# Fitting a nanobody to an acidic helix on a RelE/ParE toxin

A surface that mixes carboxylates with hydrophobic side chains sets a binder two competing tasks: it must cover the greasy groups while leaving the charged ones access to water or a polar partner. The largely helical site on this target, a type II toxin-antitoxin system RelE/ParE family toxin from Bacteroides, posed that problem. All structures and binding effects described here came from computer prediction, not from experiment.

Target sequence: MGIIWDYEALDDLEDILCYIEVQFSMKEARLFRQQIVHVTRNLCEFPFLGKVEPLLEDFKEMELRSIPVDRLCKLIYAVMNDNVFIIALWDTRRNPKTLEQESKGRLR

Starting nanobody: QVQLQESGGGLVQAGGSLRLSCAASGRISLINALGWYRQAPGKERELVATISNDGIINYADSVRGRFTIARDNAKNTVYLQMNSLNPEDTAVYYCNANWKSRIFGESFDYWGQGTQVTVSS

Backbone model:
């Protein structure tokens, strides 16, 4: 299976990497990037490894799934046309309603 | 990390002009705003001017009309043109970068080391 990154999901990743480097270290940011690579490779082989995202279950146009990347972040994705589409990266501690509104807005 | 490097300070006669520069480097992609603050001896650090990523500019009332802030995005550098200087402008001038994470909803300020501006009567 292929991996396709939504443009806004790439912006999410850059924001997170900058945050981790500033708040922790360059080493921690590199480890997070490695974790992203591991998670996305696993999704290529096991696309349904993530759970159906409870905050997005009412979105009927596609099944939205999530998988943790780190204790601070989760990756939002869909499986479509034999590809894994990376839609967003979320702070797991954000307001659930804001998270839901942003993710659904990207899919319209 | 974001690093800020100031230059252009010095001694100038009242009524004169100086141009301060501040080059930003490091993890600069999320800088939300750049600006200048100043601190005179025995006083609190105060805002002088800011310029946001979308070009919104703010000035302290005490410098409006005399100072101009500008940004060169290609060089990641902010400038402060200071005209009609008076002795009350004597201070250490600090470059500031406001860095903001959209994902985590947090904002941080980075500061330069400061550059002395002295205005003699």
């Amino acid at each position: 299976m292929g991996i396709i990154w939504d443009y806004e999901a790439l912006d999410d990743l850059e924001d997170i990497l900058c945050y981790i480097e500033v708040q922790f270290s360059m080493k921690e940011a590199r480890l997070f990037r490695q974790q992203i690579v591991h998670v996305t490779r696993n999704l290529c082989e096991f696309p349904f490894l993530g759970k159906v995202e409870p905050l997005l279950e009412d979105f009927k146009e596609m099944e939205l799934r999530s998988i943790p990347v780190d204790r601070l972040c989760k990756l939002i994705y869909a499986v479509m046309n034999d590809n894994v589409f990376i839609i967003a990266l979320w702070d797991t501690r954000r307001n659930p309603k804001t998270l839901e509104q942003e993710s659904k807005g990207r899919l319209r | 990390q974001v690093q800020l490097q100031e230059s252009g300070g010095g001694l100038v006669q009242a009524g004169g002009s100086l141009r301060l520069s501040c080059a930003a480097s490091g993890r600069i992609s999320l800088i939300n705003a750049l600006g200048w603050y100043r601190q005179a001896p025995g006083k609190e650090r105060e805002l002088v001017a800011t310029i946001s990523n979308d070009g919104i500019i703010n000035y302290a009332d005490s410098v409006r009309g005399r100072f101009t802030i500008a940004r060169d995005n290609a060089k990641n550098t902010v400038y402060l043109q200071m005209n009609s200087l008076n002795p009350e402008d004597t201070a250490v001038y600090y470059c500031n970068a406001n860095w903001k994470s959209r994902i985590f909803g947090e904002s941080f300020d980075y500061w330069g080391q400061g550059t002395q501006v002295t205005v003699s009567s």

Residues are numbered sequentially along each chain, without an antibody numbering scheme. In the starting model, the binder's CDR1 loop lay against target Glu14, Asp15, Cys18 and Glu21, while its CDR3 loop followed the target helix from Asp12 to Gln23 and reached Asp91. Each mutant was built from, and compared with, the best design so far, called the incumbent.

## The CDR1 and CDR3 contacts along the helix

R27L+R102S+F104L+F108I made predicted binding much weaker. Binder Arg27 had formed salt bridges with target Glu14 and Glu21, and binder Arg102 with target Asp12, while both phenylalanines had rested on target Tyr19. The mutant could not be placed reliably. Lost charge pairing and aromatic packing were plausible causes, but their shares could not be separated.

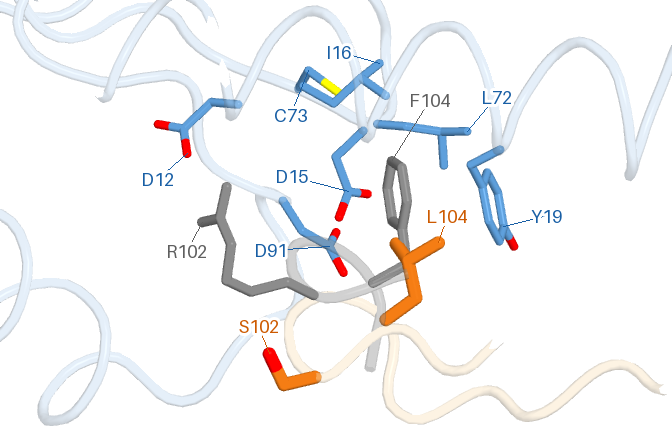
F104L and R102S are overlaid on the earlier pose, with old side chains gray, new ones orange and target residues, including Asp12 and Tyr19, blue. In every panel, a dashed line is a polar contact in that particular model; the text follows the consensus of the predictions, so the two can differ.

L30I was predicted to be helpful, and this mutant became the incumbent. Binder Leu30 had touched target Asp15 and Cys18, whereas isoleucine touched only Cys18. Moving a nonpolar group away from a carboxylate may have accounted for the gain.

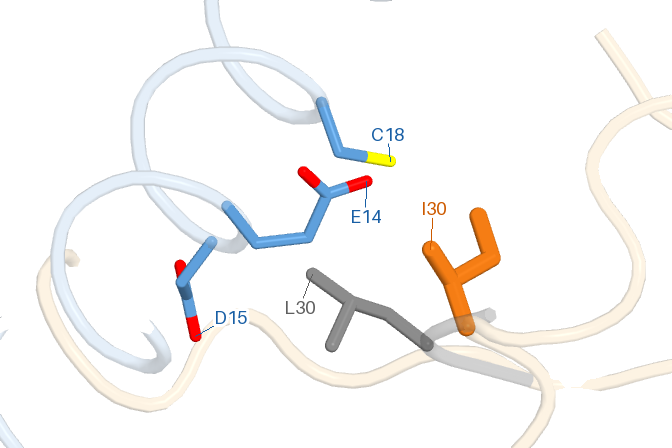
L30I is shown beside target Glu14, Asp15 and Cys18.

With S101Y, computed binding went down sharply. The hydroxyl of binder Ser101 had hydrogen-bonded to target Asp15, and the mutant gave no trustworthy complex. Tyrosine also carries a hydroxyl, but at the far end of a ring that was probably too large for this space.

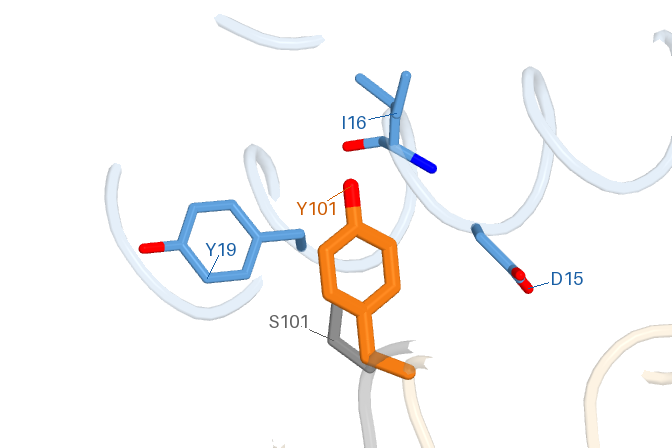
S101Y is shown with target Asp15, Ile16 and Tyr19.

R27L alone was predicted to be harmless, but offered no advantage and was not kept. The binder gave up its salt bridges to target Glu14 and Glu21 and this residue's packing against Cys18, leaving a leucine that only grazed Glu21. Salt bridges exposed to water often contribute little, which may have applied here.

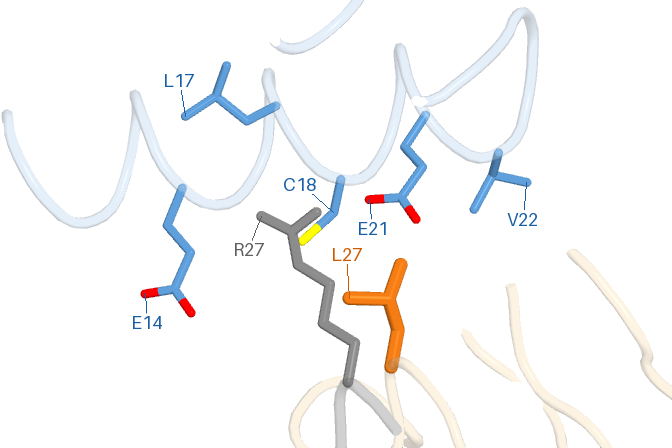
R27L appears next to target Glu14, Cys18 and Glu21.

## The CDR3 tip and target Ile16

Predicted binding was far weaker after R27S+K100S+I103S+F104Q.

Binder Ile103 and Phe104 had both covered target Ile16 and Asp91, whereas binder Lys100 had only brushed target Asp15. No dependable pose remained. Since the salt bridges of binder Arg27 had seemed dispensable, the polar replacements at the tip were likelier culprits, though neither was isolated.

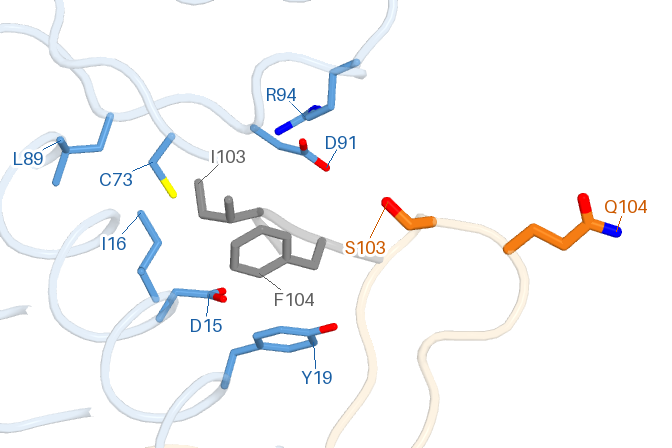
I103S and F104Q are overlaid on the earlier pose near target Ile16, Tyr19 and Asp91.

I103V left computed binding about level, so the incumbent stayed. Valine, one carbon smaller, preserved the packing against target Asp12, Asp15, Ile16 and Asp91 and the backbone hydrogen bond to Asp15. The backbones of binder Val103 and Arg102 gained hydrogen bonds to target Arg94, without evident net benefit.

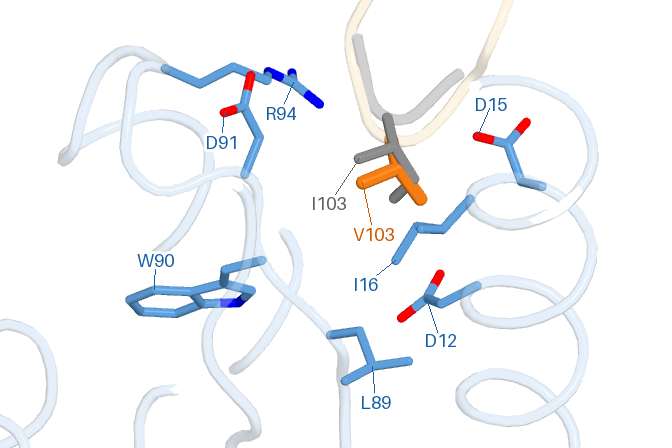
I103V is shown among target Asp12, Asp15, Ile16, Asp91 and Arg94.

I30T+I103G+F104Y+F108Y was predicted to be very harmful, and its position on the target was uncertain. Glycine removed the binder side chain that had covered target Ile16 and probably loosened the loop. The other edits added hydroxyls where nonpolar groups had met target Cys18, Tyr19 and Val22. Any of these changes could have contributed.

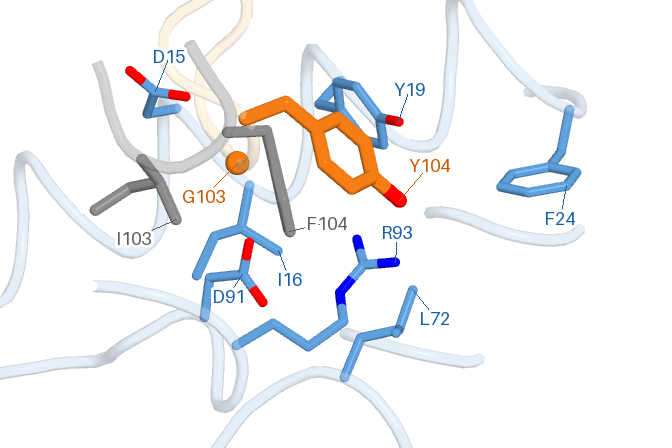
F104Y and I103G are superposed on the earlier pose beside target Ile16, Tyr19 and Leu72.

For I30L+S101Y+R102G+F104L, computed binding fell steeply, with no credible pose. This mutant reversed the earlier gain at binder position 30, removed the salt bridge to target Asp12 and took an aromatic ring away from target Tyr19. It also contained S101Y, already very damaging alone in the predictions, so it revealed little about the other edits.

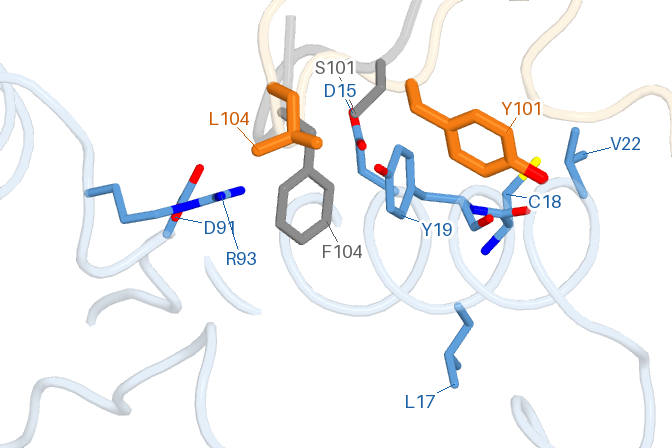
F104L and S101Y are laid onto the earlier pose near target Asp15, Tyr19 and Asp91.

## The CDR3 base and target Val22

Y110W made predicted binding much stronger and was carried into the new incumbent. Binder Tyr110 had scarcely reached target Val22 in the previous incumbent, but tryptophan packed against it. Elsewhere, binder Arg27 gained packing with target Glu21, and binder Ser101 with target Tyr19. The broader indole ring probably covered the valine better and may have settled both loops on the helix.

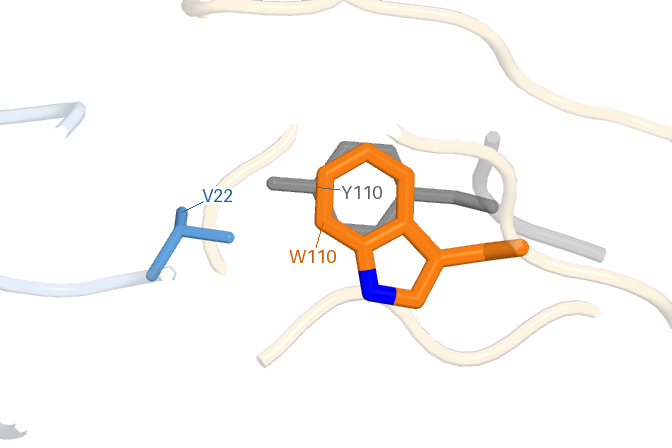
Y110W is shown with target Val22.

## The loops around target Asp15, Cys18 and Tyr19

I103V, repeated in this background, was again predicted to be harmless but was not adopted. Valine retained the contacts of isoleucine and added a backbone hydrogen bond to target Arg94. Either branched hydrophobic residue appeared to fill the space adequately.

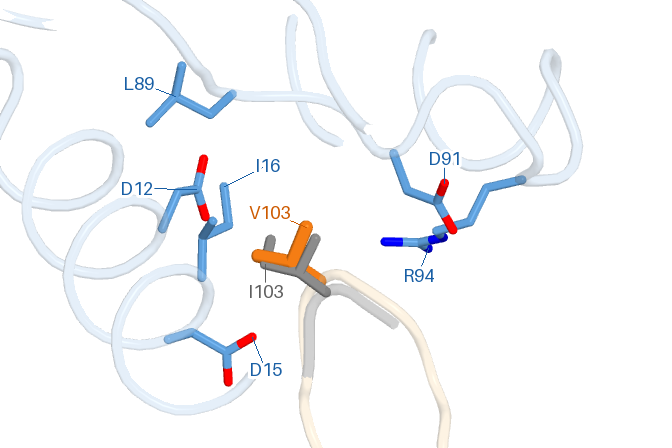
I103V appears with target Asp15, Ile16, Leu89 and Arg94.

I30P produced no clear change in predicted binding, and the incumbent kept its isoleucine. Proline still lay against target Cys18, although binder Ser101 lost its packing with target Tyr19. A compact nonpolar contact with the cysteine seemed sufficient here.

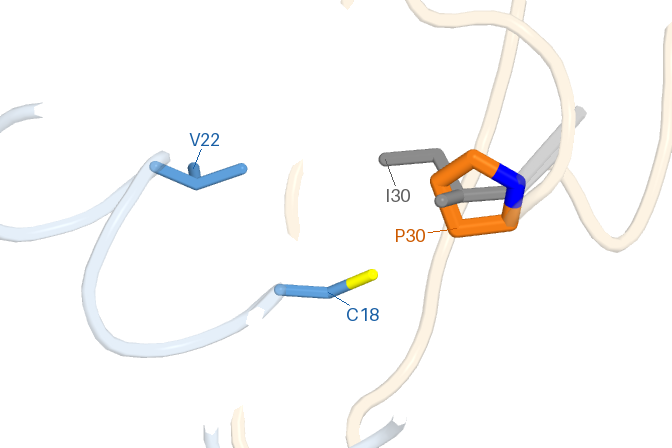
I30P is shown near target Cys18 and Val22.

With R27L+N32D+I103V+E106T, computed binding went up, and all four edits entered the incumbent. Binder Leu27 gave up the salt bridge to target Glu21, and binder position 32 had no persistent target contact before or after. Binder Val103 again bonded through its backbone to target Arg94. Binder Thr106 kept the packing against target Tyr19 but lost glutamate's hydrogen bond to it, while binder Gln1 gained one to the backbone of target Val22.

Because R27L and I103V had each been neutral earlier, the gain might have come from N32D, E106T or the combination. Removing a glutamate near an acidic surface could have helped, but the contacts did not settle the question.

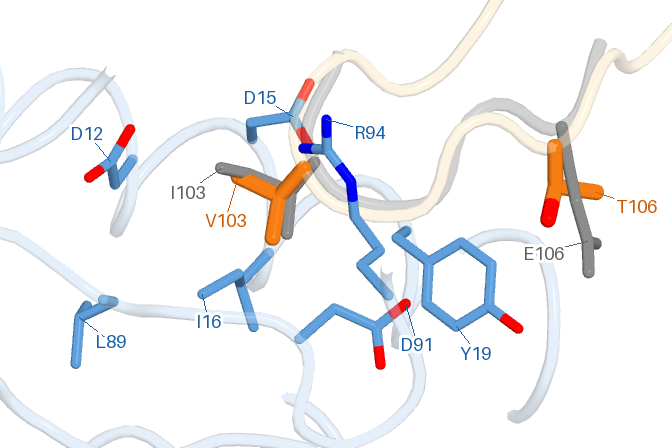
I103V and E106T are shown with target Ile16, Tyr19 and Arg94.

## The aromatic and polar side chains of CDR3

L27R+S101N+F104L+F108I was predicted to be strongly harmful. Binder Phe104 had contacted target Ile16, Tyr19, Leu72 and Asp91, and binder Phe108 had contacted target Tyr19, Val22 and Gln23. No reliable complex emerged, as had happened before with these two aliphatic replacements. Flat rings may suit the target tyrosine better, although asparagine could also have disturbed the hydrogen bond from binder position 101 to target Asp15.

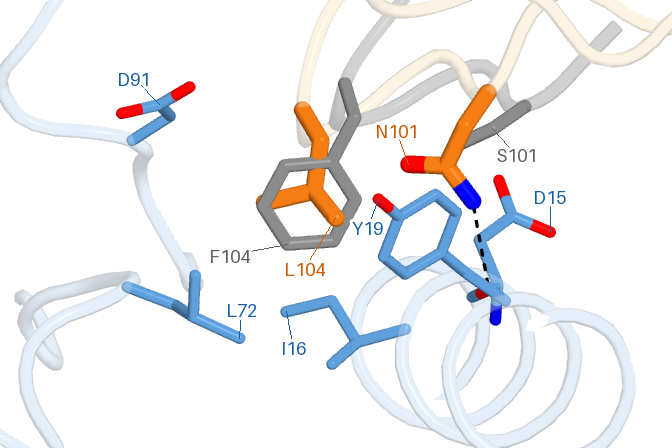
F104L and S101N appear beside target Asp15, Tyr19 and Leu72.

After W99F+R102K+V103S+W110Y, predicted binding was far weaker and the pose was unresolved. Binder Trp99 had spanned target Cys18, Tyr19 and Val22, and binder Arg102 had engaged target Asp12 and the backbone of Asp11. Phenylalanine offers less surface than tryptophan, and lysine fewer hydrogen-bonding options than arginine. However, the mutant also made the tip polar and undid the favorable Y110W, so no single edit could be blamed.

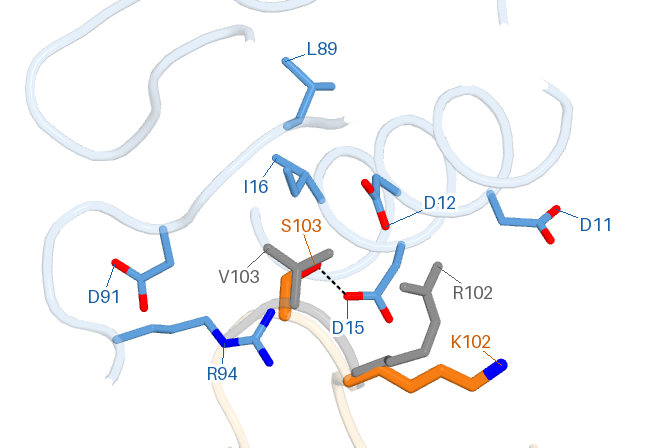
V103S and R102K are shown near target Asp11, Asp12, Asp15 and Ile16.

S101R+R102S+F104D+F108K drove computed binding far down and left no convincing placement. The edits removed the binder serine and arginine that had paired with target Asp15 and Asp12, and put charges where two rings had flanked target Tyr19. The new binder Asp104 may also have been repelled by target Asp91.

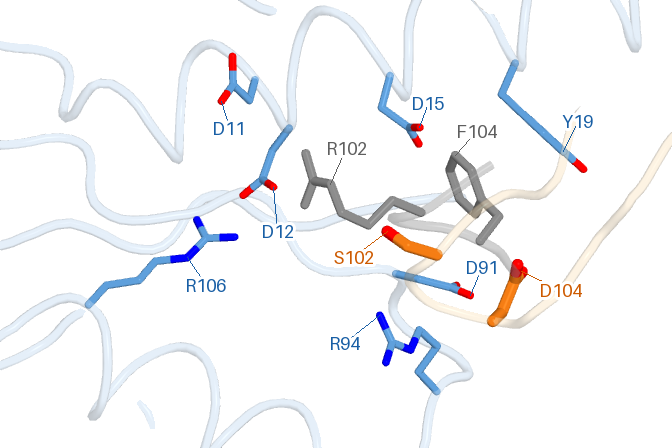
R102S and F104D are overlaid on the earlier pose with target Asp12, Tyr19 and Asp91.

V103N on its own was predicted to be very harmful. Asparagine still touched target Asp12, Asp15 and Ile16, and even added hydrogen bonds to Asp12 and the backbone of Leu89. Yet it lost the packing with target Asp91 and the backbone bond to Arg94, and binder Thr106 lost contact with target Tyr19. The new bonds probably failed to repay the cost of taking an amide out of water where valine or isoleucine had fitted.

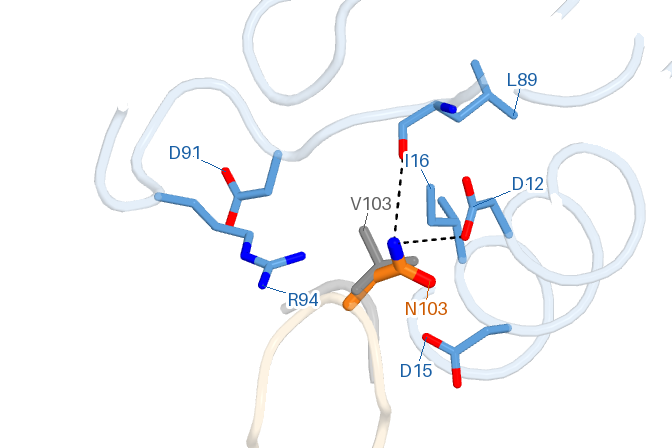
V103N is shown among target Asp12, Asp15, Ile16 and Leu89.

## The whole interface

The best design carried R27L+L30I+N32D+I103V+E106T+Y110W. Its predicted binding was much stronger than that of the starting nanobody, and its interface was modelled with confidence.

Final sequence: QVQLQESGGGLVQAGGSLRLSCAASGLISIIDALGWYRQAPGKERELVATISNDGIINYADSVRGRFTIARDNAKNTVYLQMNSLNPEDTAVYYCNANWKSRVFGTSFDWWGQGTQVTVSS

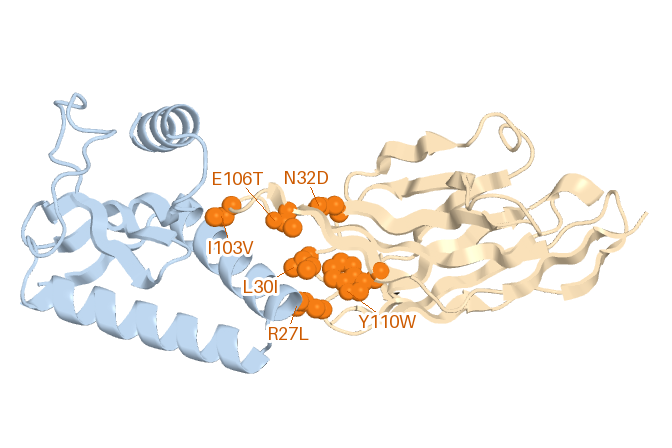
The final complex is shown with the target pale blue, the binder pale orange and side chains that differ from the start as orange spheres.

The predictions favored an interface carried mainly by CDR3. Single edits supported tryptophan at binder position 110 against target Val22, a small serine at 101 facing target Asp15, and valine or isoleucine at 103 over target Ile16. In CDR1, isoleucine or proline at 30 suited target Cys18, and position 27 did not need a charge. Binder Trp99, Phe104 and Phe108 around target Tyr19, and binder Arg102 opposite target Asp12, also seemed worth keeping, although they were changed only in combinations. The choices to avoid were a bulky residue at binder position 101, a polar one at 103 and, less certainly, any loss of the rings surrounding the target's tyrosine.